Mutating a minibinder against ZapA

The target was ZapA, a bacterial cell division protein, here from Halobacteroidaceae. Its site was a largely hydrophobic surface formed by helices and neighbouring strands, with polar and charged residues around the edges. The binder was a 77-residue protein of three helices.

Target sequence: MSIENSSNKSEVKVEILGKEYKIKGNESPEYIKNIASFVNEHMKEIQEYAPSLSTNRIIILGVLNLADKLYKVQEMNGKLKEDNNKLESSFKKILSENNKLKEQNRTLKEEYEEFLDLIEKGELG

Starting binder: QSLLEILLQIMMALLSAAAEEDDGESSEQASILLQRAQEMYEEMKSGGGGDSDDNVSFLREFVKDAESFLEEEERRQ

Predicted structure:
């Protein structure tokens, strides 16, 4: 009795370059169809640019272009995540040092005032 | 990673159709690219190697292989 697994995800039919494909996903059918529509428009643009290519060659070129876009986006996301982590670490260090310096200044001020008070009491003149 | 998962499935579906065509070199190259995409999908789905650097490295090699295929086609005129 495997009730959950019978409905693990929706199976969505999409059309790309006139052919139908089935895509599975945890996302809504509308989201999956929107992505497929984007892919289809990309493939049509390639077909318009290079109308002499066979359908298979259009598919390979389109997949190449999609992979290139994904590579660049993933590379940028990784760099941004690394930069964000470095910035957070630096901010914490600066904040901690600032708090330390503020406390040292307060303590130094109190010690200086105390020293001046001792000098005034010790010097009668 | 939902977008990457869906795009990989679309890419695999398209490559599978291309690999089944009786189109000689195009179907063979589609089969090679399909196998690479399937490996990335299984790695991503298992959750073991899903960090951003692994995905970037795989995608770069995928693009390099596909570009090599297209350059060979161009040389044949």
């Amino acid at each position: 009795m495997s009730i959950e697994n019978s409905s693990n995800k929706s199976e969505v039919k999409v059309e790309i370059l006139g052919k139908e494909y089935k895509i599975k996903g945890n996302e809504s059918p509308e989201y999956i169809k929107n992505i497929a529509s984007f892919v289809n428009e990309h493939m049509k643009e390639i077909q318009e640019y290079a109308p002499s290519l066979s359908t298979n060659r259009i598919i390979i070129l389109g997949v190449l272009n999609l992979a290139d876009k994904l590579y660049k986006v993933q590379e940028m996301n990784g760099k941004l995540k690394e930069d964000n982590n470095k910035l957070e670490s630096s901010f914490k260090k600066i904040l901690s040092e600032n708090n330390k310096l503020k406390e040292q200044n307060r303590t130094l001020k109190e010690e200086y005032e105390e020293f001046l008070d001792l000098i005034e009491k010790g010097e009668l003149g | 990673q939902s977008l990457l998962e869906i795009l990989l499935q679309i890419m695999m579906a398209l490559l599978s159709a291309a690999a089944e065509e009786d189109d000689g070199e195009s179907s063979e190259q589609a089969s090679i690219l399909l196998q690479r995409a399937q490996e990335m999908y299984e790695e991503m789905k298992s959750g073991g190697g899903g960090d951003s650097d692994d995905n970037v490295s795989f995608l770069r090699e995928f693009v390099k292989d596909a570009e090599s295929f297209l350059e060979e086609e161009e040389r044949r005129q």

All structures and outcomes here came from computed predictions, not from measurements of binding. Each step made one or more mutations in the reference, meaning the best binder so far, and was judged against it.

The first step changed binder Val63 to Met in helix 3, where the valine lay against target Leu64, Ala67 and Asp68. The mutation was expected to help, and it entered the reference. Methionine kept those neighbours and also reached target Tyr71, suggesting that a longer, flexible side chain covered this surface better. Elsewhere, binder Leu33 met target Ile60, and binder Asn55 gained a hydrogen bond to target Gln74.

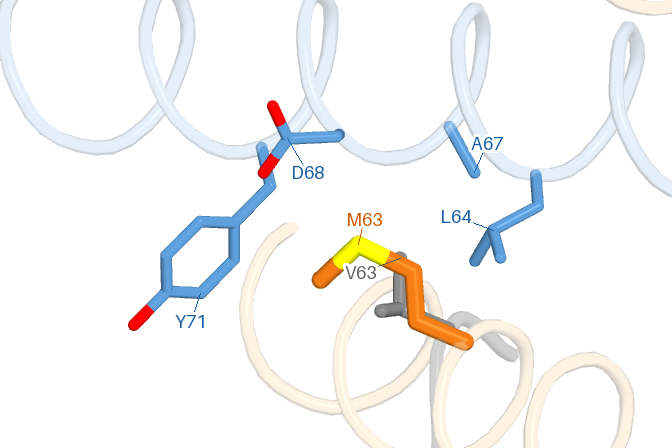
Binder Val63 to Met, with the old side chain in gray, the new one in orange, and target Leu64, Ala67, Asp68 and Tyr71 in blue. Each close-up shows one of several predicted models, with close polar atoms joined by dashes; only those that persist from model to model count as bonds in the text.

Next came binder Ile10 to Ala, Leu15 to Asp and Ser52 to Thr. Ile10 sat among target Ile23, Ile35, Ala36 and Val39, Leu15 touched target Val63, and Ser52 hydrogen-bonded to the backbone of target Gln74. Together the mutations were expected to hurt badly. The binder could no longer be placed reliably. Shrinking one hydrophobic side chain and replacing another with a charge were both plausible causes.

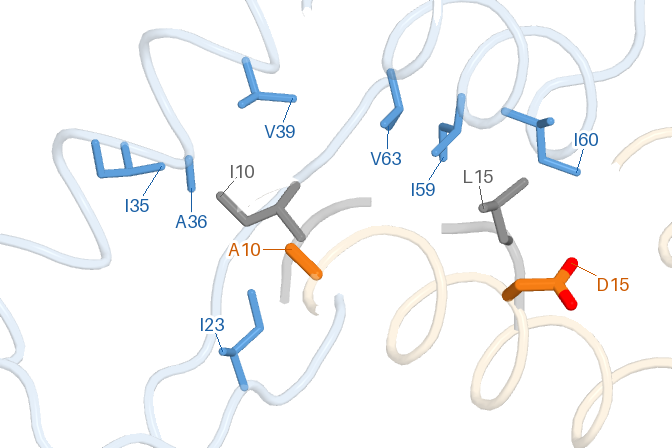
Binder Ile10 to Ala and Leu15 to Asp, with target Ile23, Ile35, Val39 and Val63 among the residues shown.

Binder Leu15 to Arg was then combined with Ser27 to Pro and Phe62 to Trp. Leu15 and Phe62 both rested on target Val63, Phe62 also met target Ala67, and Ser27 grazed target Asn56. This set was expected to hurt greatly and yielded no trustworthy complex. A charge beside a nonpolar surface, a proline within helix 2 or an oversized ring could each have been responsible.

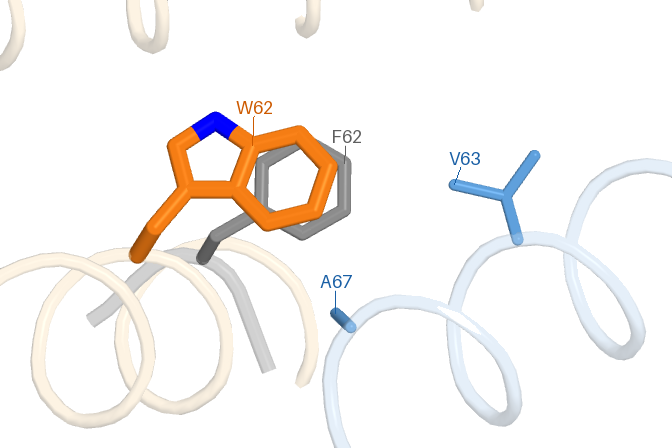
Binder Phe62 to Trp, laid onto the reference pose beside target Val63 and Ala67.

Another step made binder Ala18 to Val, Ser27 to Asn and Leu59 to Tyr. Ala18 touched target Ile59 and hydrogen-bonded through its backbone to target Asn56, which Ser27 brushed. Leu59 lay against target Ala67, Leu70 and Tyr71. The combination was expected to hurt severely. Val18 reached target Ile60 but lost the hydrogen bond, Asn27 had no lasting partner, and Tyr59 kept only target Tyr71. The tyrosine may have fitted poorly where leucine had nestled.

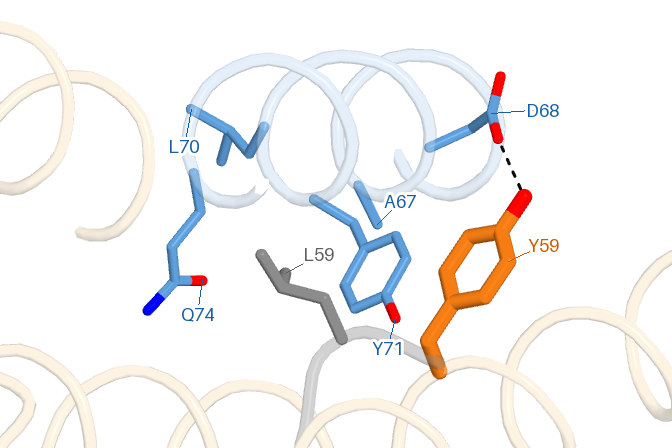
Binder Leu59 to Tyr, with target Ala67, Asp68, Leu70, Tyr71 and Gln74.

Binder Ala30 to Leu was tried alone, at a helix 2 position just within reach of target Ile60. It was expected to hurt. Leucine made fuller contact with that isoleucine, but binder Leu15 lost target Val63, and binder Ala18 lost both target Ile59 and its hydrogen bond to target Asn56. The added bulk probably gained one contact by displacing others.

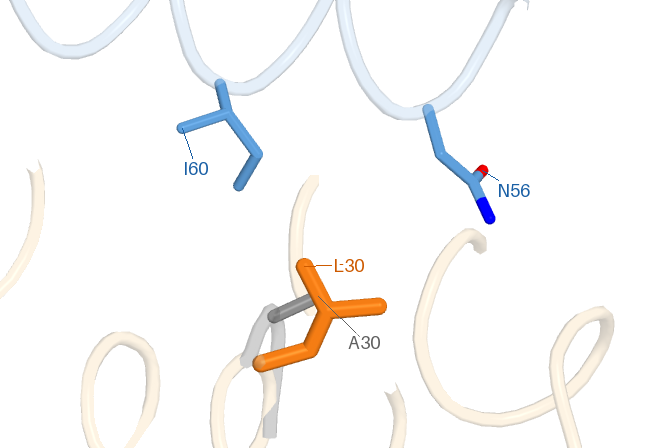
Binder Ala30 to Leu near target Asn56 and Ile60.

In helix 3, binder Ala66 to Val was paired with Glu73 to Tyr. The alanine touched target Leu64, and the glutamate formed a salt bridge with target Arg57. The pair was expected to hurt a great deal. With no dependable model of the complex, the contacts could not explain why.

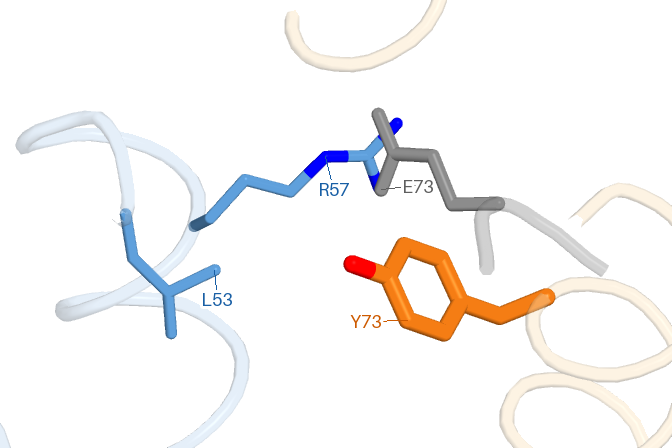
Binder Glu73 to Tyr, with target Leu53 and Arg57.

Binder Ile6 to Asn, Ala13 to Ile and Glu21 to Tyr followed. Ile6 contacted target Glu27, Tyr31, Ile32 and Ile35, Ala13 faced target Tyr21, and Glu21, in a loop, made a salt bridge with target Lys19. These mutations were expected to hurt heavily. Asn6 retained only target Tyr31 and Ile35, Ile13 added target Ile23, and the new tyrosine traded the salt bridge for contact with target Asn56. Placing a polar amide in a hydrophobic cluster likely contributed.

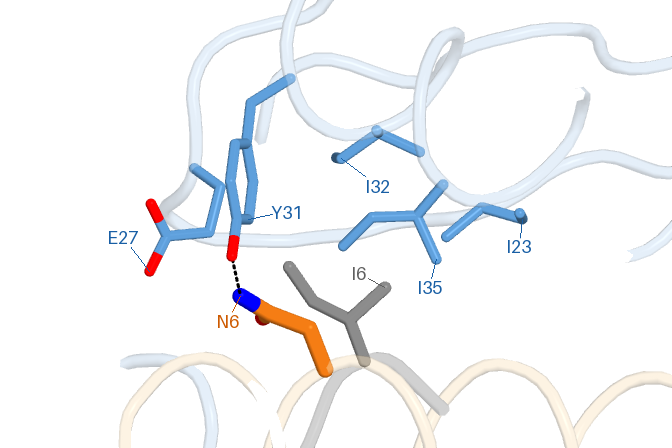
Binder Ile6 to Asn amid target Ile23, Glu27, Tyr31, Ile32 and Ile35.

The next step changed binder Leu3 to Pro and Glu73 to Leu, replacing residues that touched target Ile35 and Arg57, respectively. It was expected to hurt badly. Pro3 met target Tyr31 instead, and binder Ser2 lost its hold on target Glu27. Leu73 stayed against the arginine without a salt bridge. Proline may have disturbed the start of helix 1, though the two effects could not be separated.

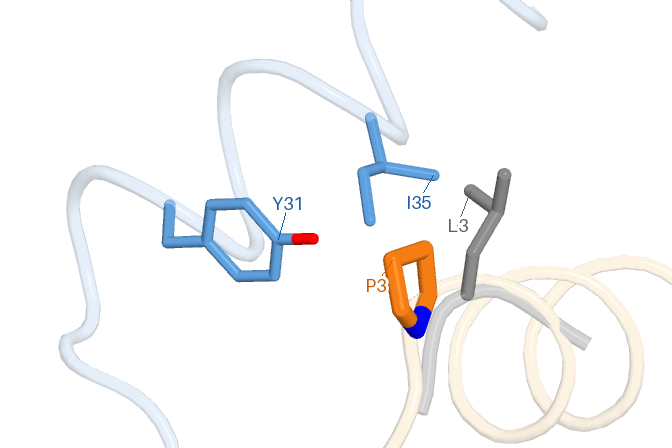
Binder Leu3 to Pro beside target Tyr31 and Ile35.

Binder Ile10 to Thr came with Ala13 to Trp and Arg60 to Tyr. Ile10 occupied the cluster around target Ile35 and Val39, Ala13 lay on target Tyr21, and Arg60 leaned on target Tyr71. The trio was expected to hurt severely, and the binder's placement became uncertain. As with alanine earlier, position 10 may have had too little hydrophobic bulk, although the large tryptophan could also have clashed.

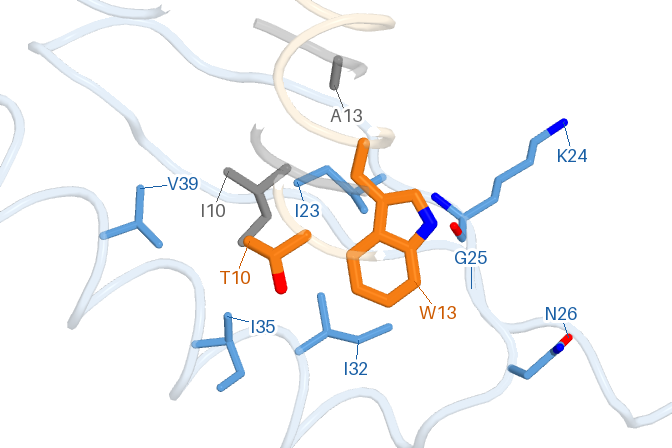
Binder Ile10 to Thr and Ala13 to Trp, with target residues including Ile23, Lys24, Ile32, Ile35 and Val39.

Two neighbours in helix 3 then changed, binder Asn55 to Leu and Val56 to Leu. Asn55 hydrogen-bonded to target Gln74, while Val56 touched target Tyr71, Gln74 and Glu75. This pair was expected to help, and both joined Met63 in the reference. Both leucines lay against target Gln74, which now hydrogen-bonded to binder Ser52, and Leu56 also kept target Tyr71. Leucine favors helices more than asparagine or valine does, so a steadier helix was one possible reason.

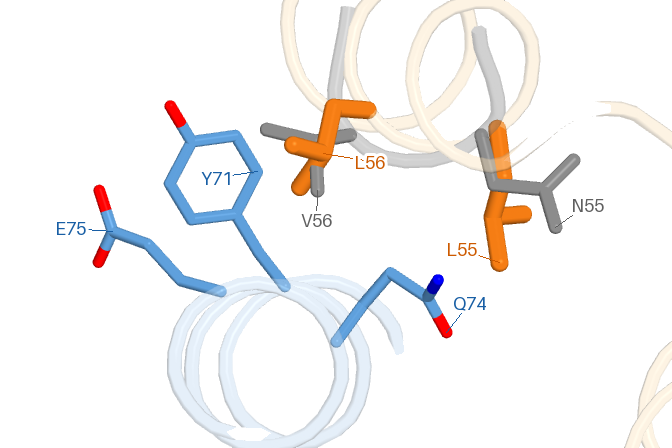
Binder Asn55 to Leu and Val56 to Leu, with target Tyr71, Gln74 and Glu75.

Binder Ala66 to Thr altered only the small residue facing target Leu64. The change was expected to hurt. Threonine added target Ile60, but binder Leu33 lost that same partner, and binder Ser26 lost a hydrogen bond to target Asn56. A branched side chain seemed to crowd this spot, which would also fit the earlier step containing valine here.

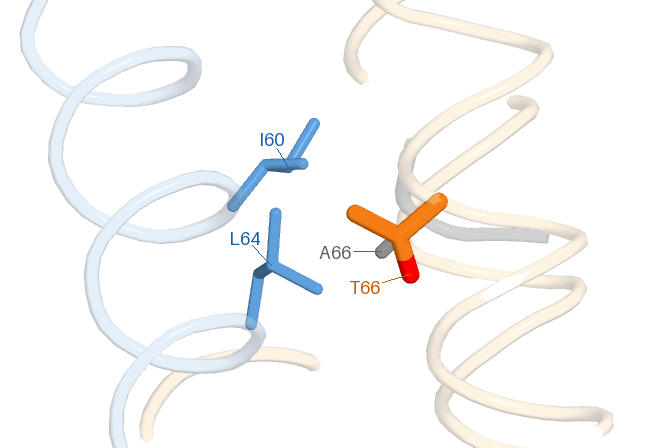
Binder Ala66 to Thr next to target Ile60 and Leu64.

Binder Glu21 to Met and Phe62 to Met replaced the salt-bridge partner of target Lys19 and the ring resting on target Val63 and Ala67. Together they were expected to hurt. Met21 touched target Asn56 instead, and Met62 only skimmed target Val63. Losing the ring's broad hydrophobic contact was a plausible cost.

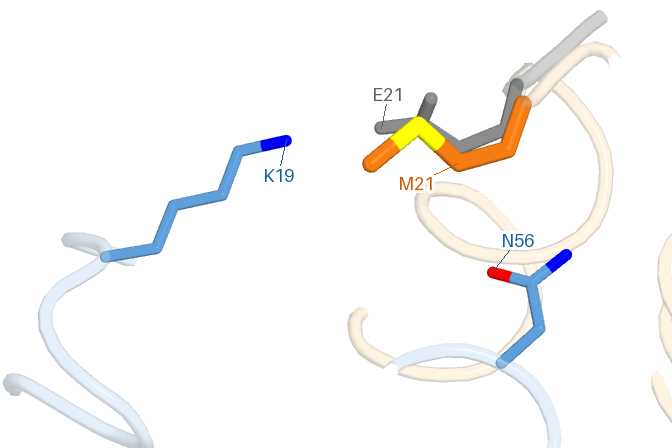
Binder Glu21 to Met, with target Lys19 and Asn56.

Then came binder Ala18 to Phe, Leu70 to Ile and Glu73 to Arg. The alanine contacted target Asn56 and Ile59, the leucine target Ile60 and Leu61, and the glutamate target Arg57. The set was expected to hurt greatly. The binder shifted on the target: Phe18 kept only target Asn56, Ile70 met target Arg57 and Ile60, and Arg73 found no stable partner. A rigid ring at position 18 or repulsion between the arginines might have driven the shift.

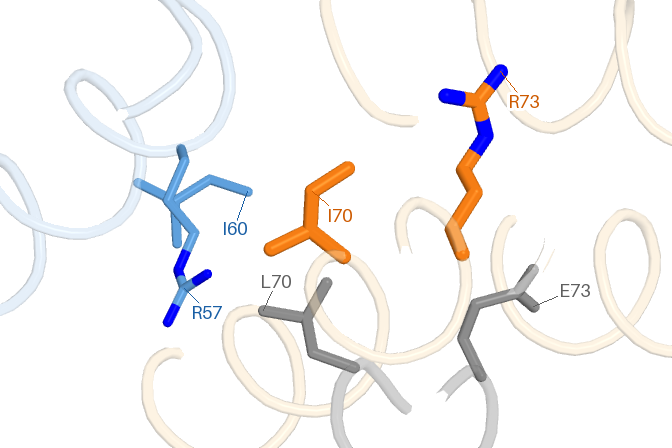
Binder Leu70 to Ile and Glu73 to Arg near target Arg57 and Ile60, with the old binder laid onto the new pose.

Binder Glu21 to Val, on its own, replaced the residue paired with target Lys19. It was expected to make little difference, and the reference stayed. Valine merely brushed target Asn56, so the salt bridge appeared dispensable. That pointed toward the accompanying mutations as the main liabilities in the earlier Glu21 steps.

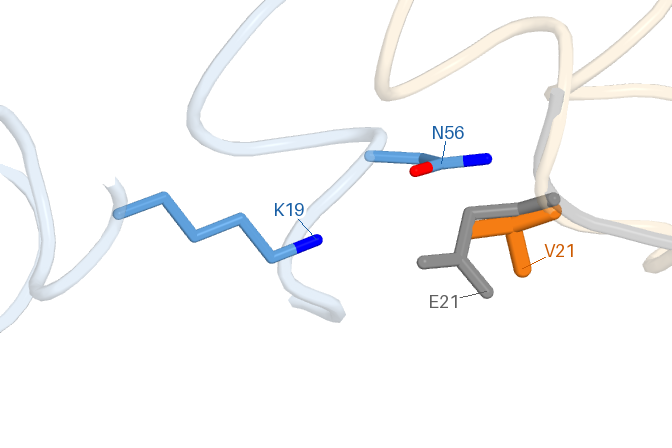
Binder Glu21 to Val, with target Lys19 and Asn56.

Binder Ser2 to Pro, Ala18 to Gln and Glu74 to Asp were made together. Ser2 hydrogen-bonded to target Glu27, Ala18 sat against target Asn56 and Ile59, and Glu74 had no consistent target contact. The step was expected to help, and all three were carried forward. Pro2 lay against target Glu27 and Tyr31, and binder Leu3 gained a backbone hydrogen bond to that tyrosine. Gln18 kept both neighbours and hydrogen-bonded to target Asn56, while Asp74 remained unengaged and the salt bridge from binder Glu21 disappeared. Proline often suits a helix's very start, and flexible glutamine may have suited this polar edge better than valine or phenylalanine, but neither was tested alone.

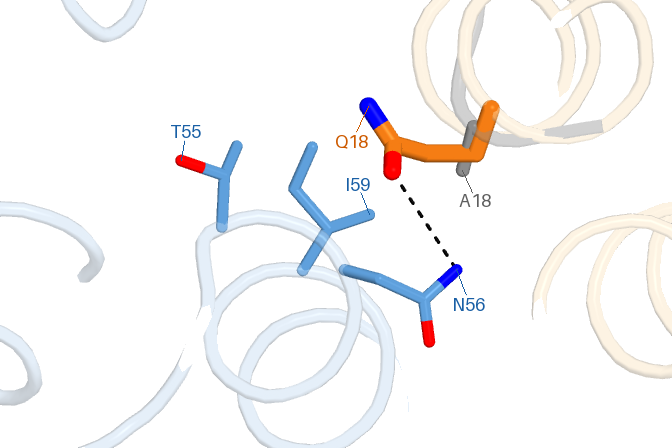
Binder Ala18 to Gln beside target Thr55, Asn56 and Ile59.

Binder Leu7 to Ile was paired with Glu73 to Phe. Leu7 touched target Ile35 and Leu70, and Glu73 lay against target Arg57, by now without a salt bridge. The pair was expected neither to help nor to hurt appreciably, and was not kept. Ile7 preserved both contacts, as a similar hydrophobic residue might, and Phe73 met target Leu53 instead. Glutamate at position 73 therefore seemed inessential, at least in this reference.

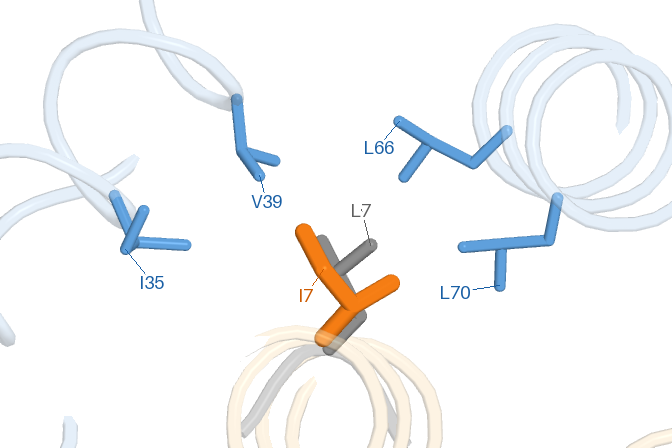
Binder Leu7 to Ile among target Ile35, Val39, Leu66 and Leu70.

The best design overall carried Ser2 to Pro, Ala18 to Gln, Asn55 to Leu, Val56 to Leu, Val63 to Met and Glu74 to Asp. Relative to the start, these were together expected to help greatly, and the interface was modelled with confidence.

Final binder: QPLLEILLQIMMALLSAQAEEDDGESSEQASILLQRAQEMYEEMKSGGGGDSDDLLSFLREFMKDAESFLEEEDRRQ

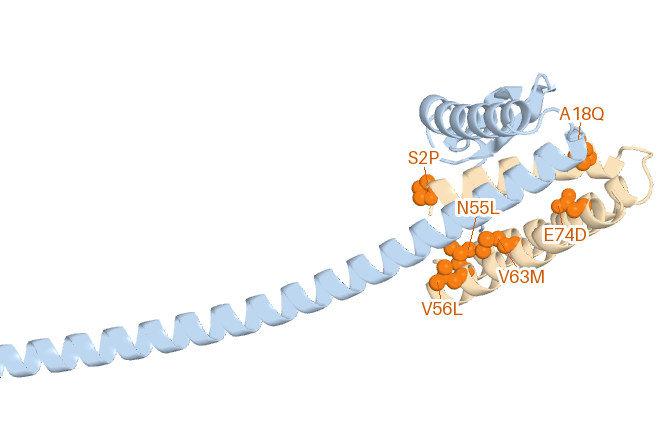
The whole final complex, with the target in pale blue, the binder in pale orange and the side chains that differ from the start as orange spheres.

The predictions favored a binder that laid two hydrophobic helical faces on ZapA. In helix 1, binder Leu3, Ile6, Leu7 and Ile10 gathered around target Ile35, while binder Ala13 and Leu14 covered target Tyr21. In helix 3, the favored set was leucines at 55, 56 and 59, phenylalanine at 62 and methionine at 63, spanning the target helix from Val63 to Gln74. At the edges, the best design had proline at binder position 2 and a flexible hydrogen-bonding residue at 18, whereas the salt bridges from 21 and 73 appeared optional.

The predictions also favored keeping alanine at binder positions 30 and 66, where larger residues gained a contact at the expense of others. On the less direct evidence of combined mutations, they argued against small or polar residues at 6 and 10, a charge at 15, proline at 3 or 27, and bulkier aromatic residues at 13, 18, 59 and 62.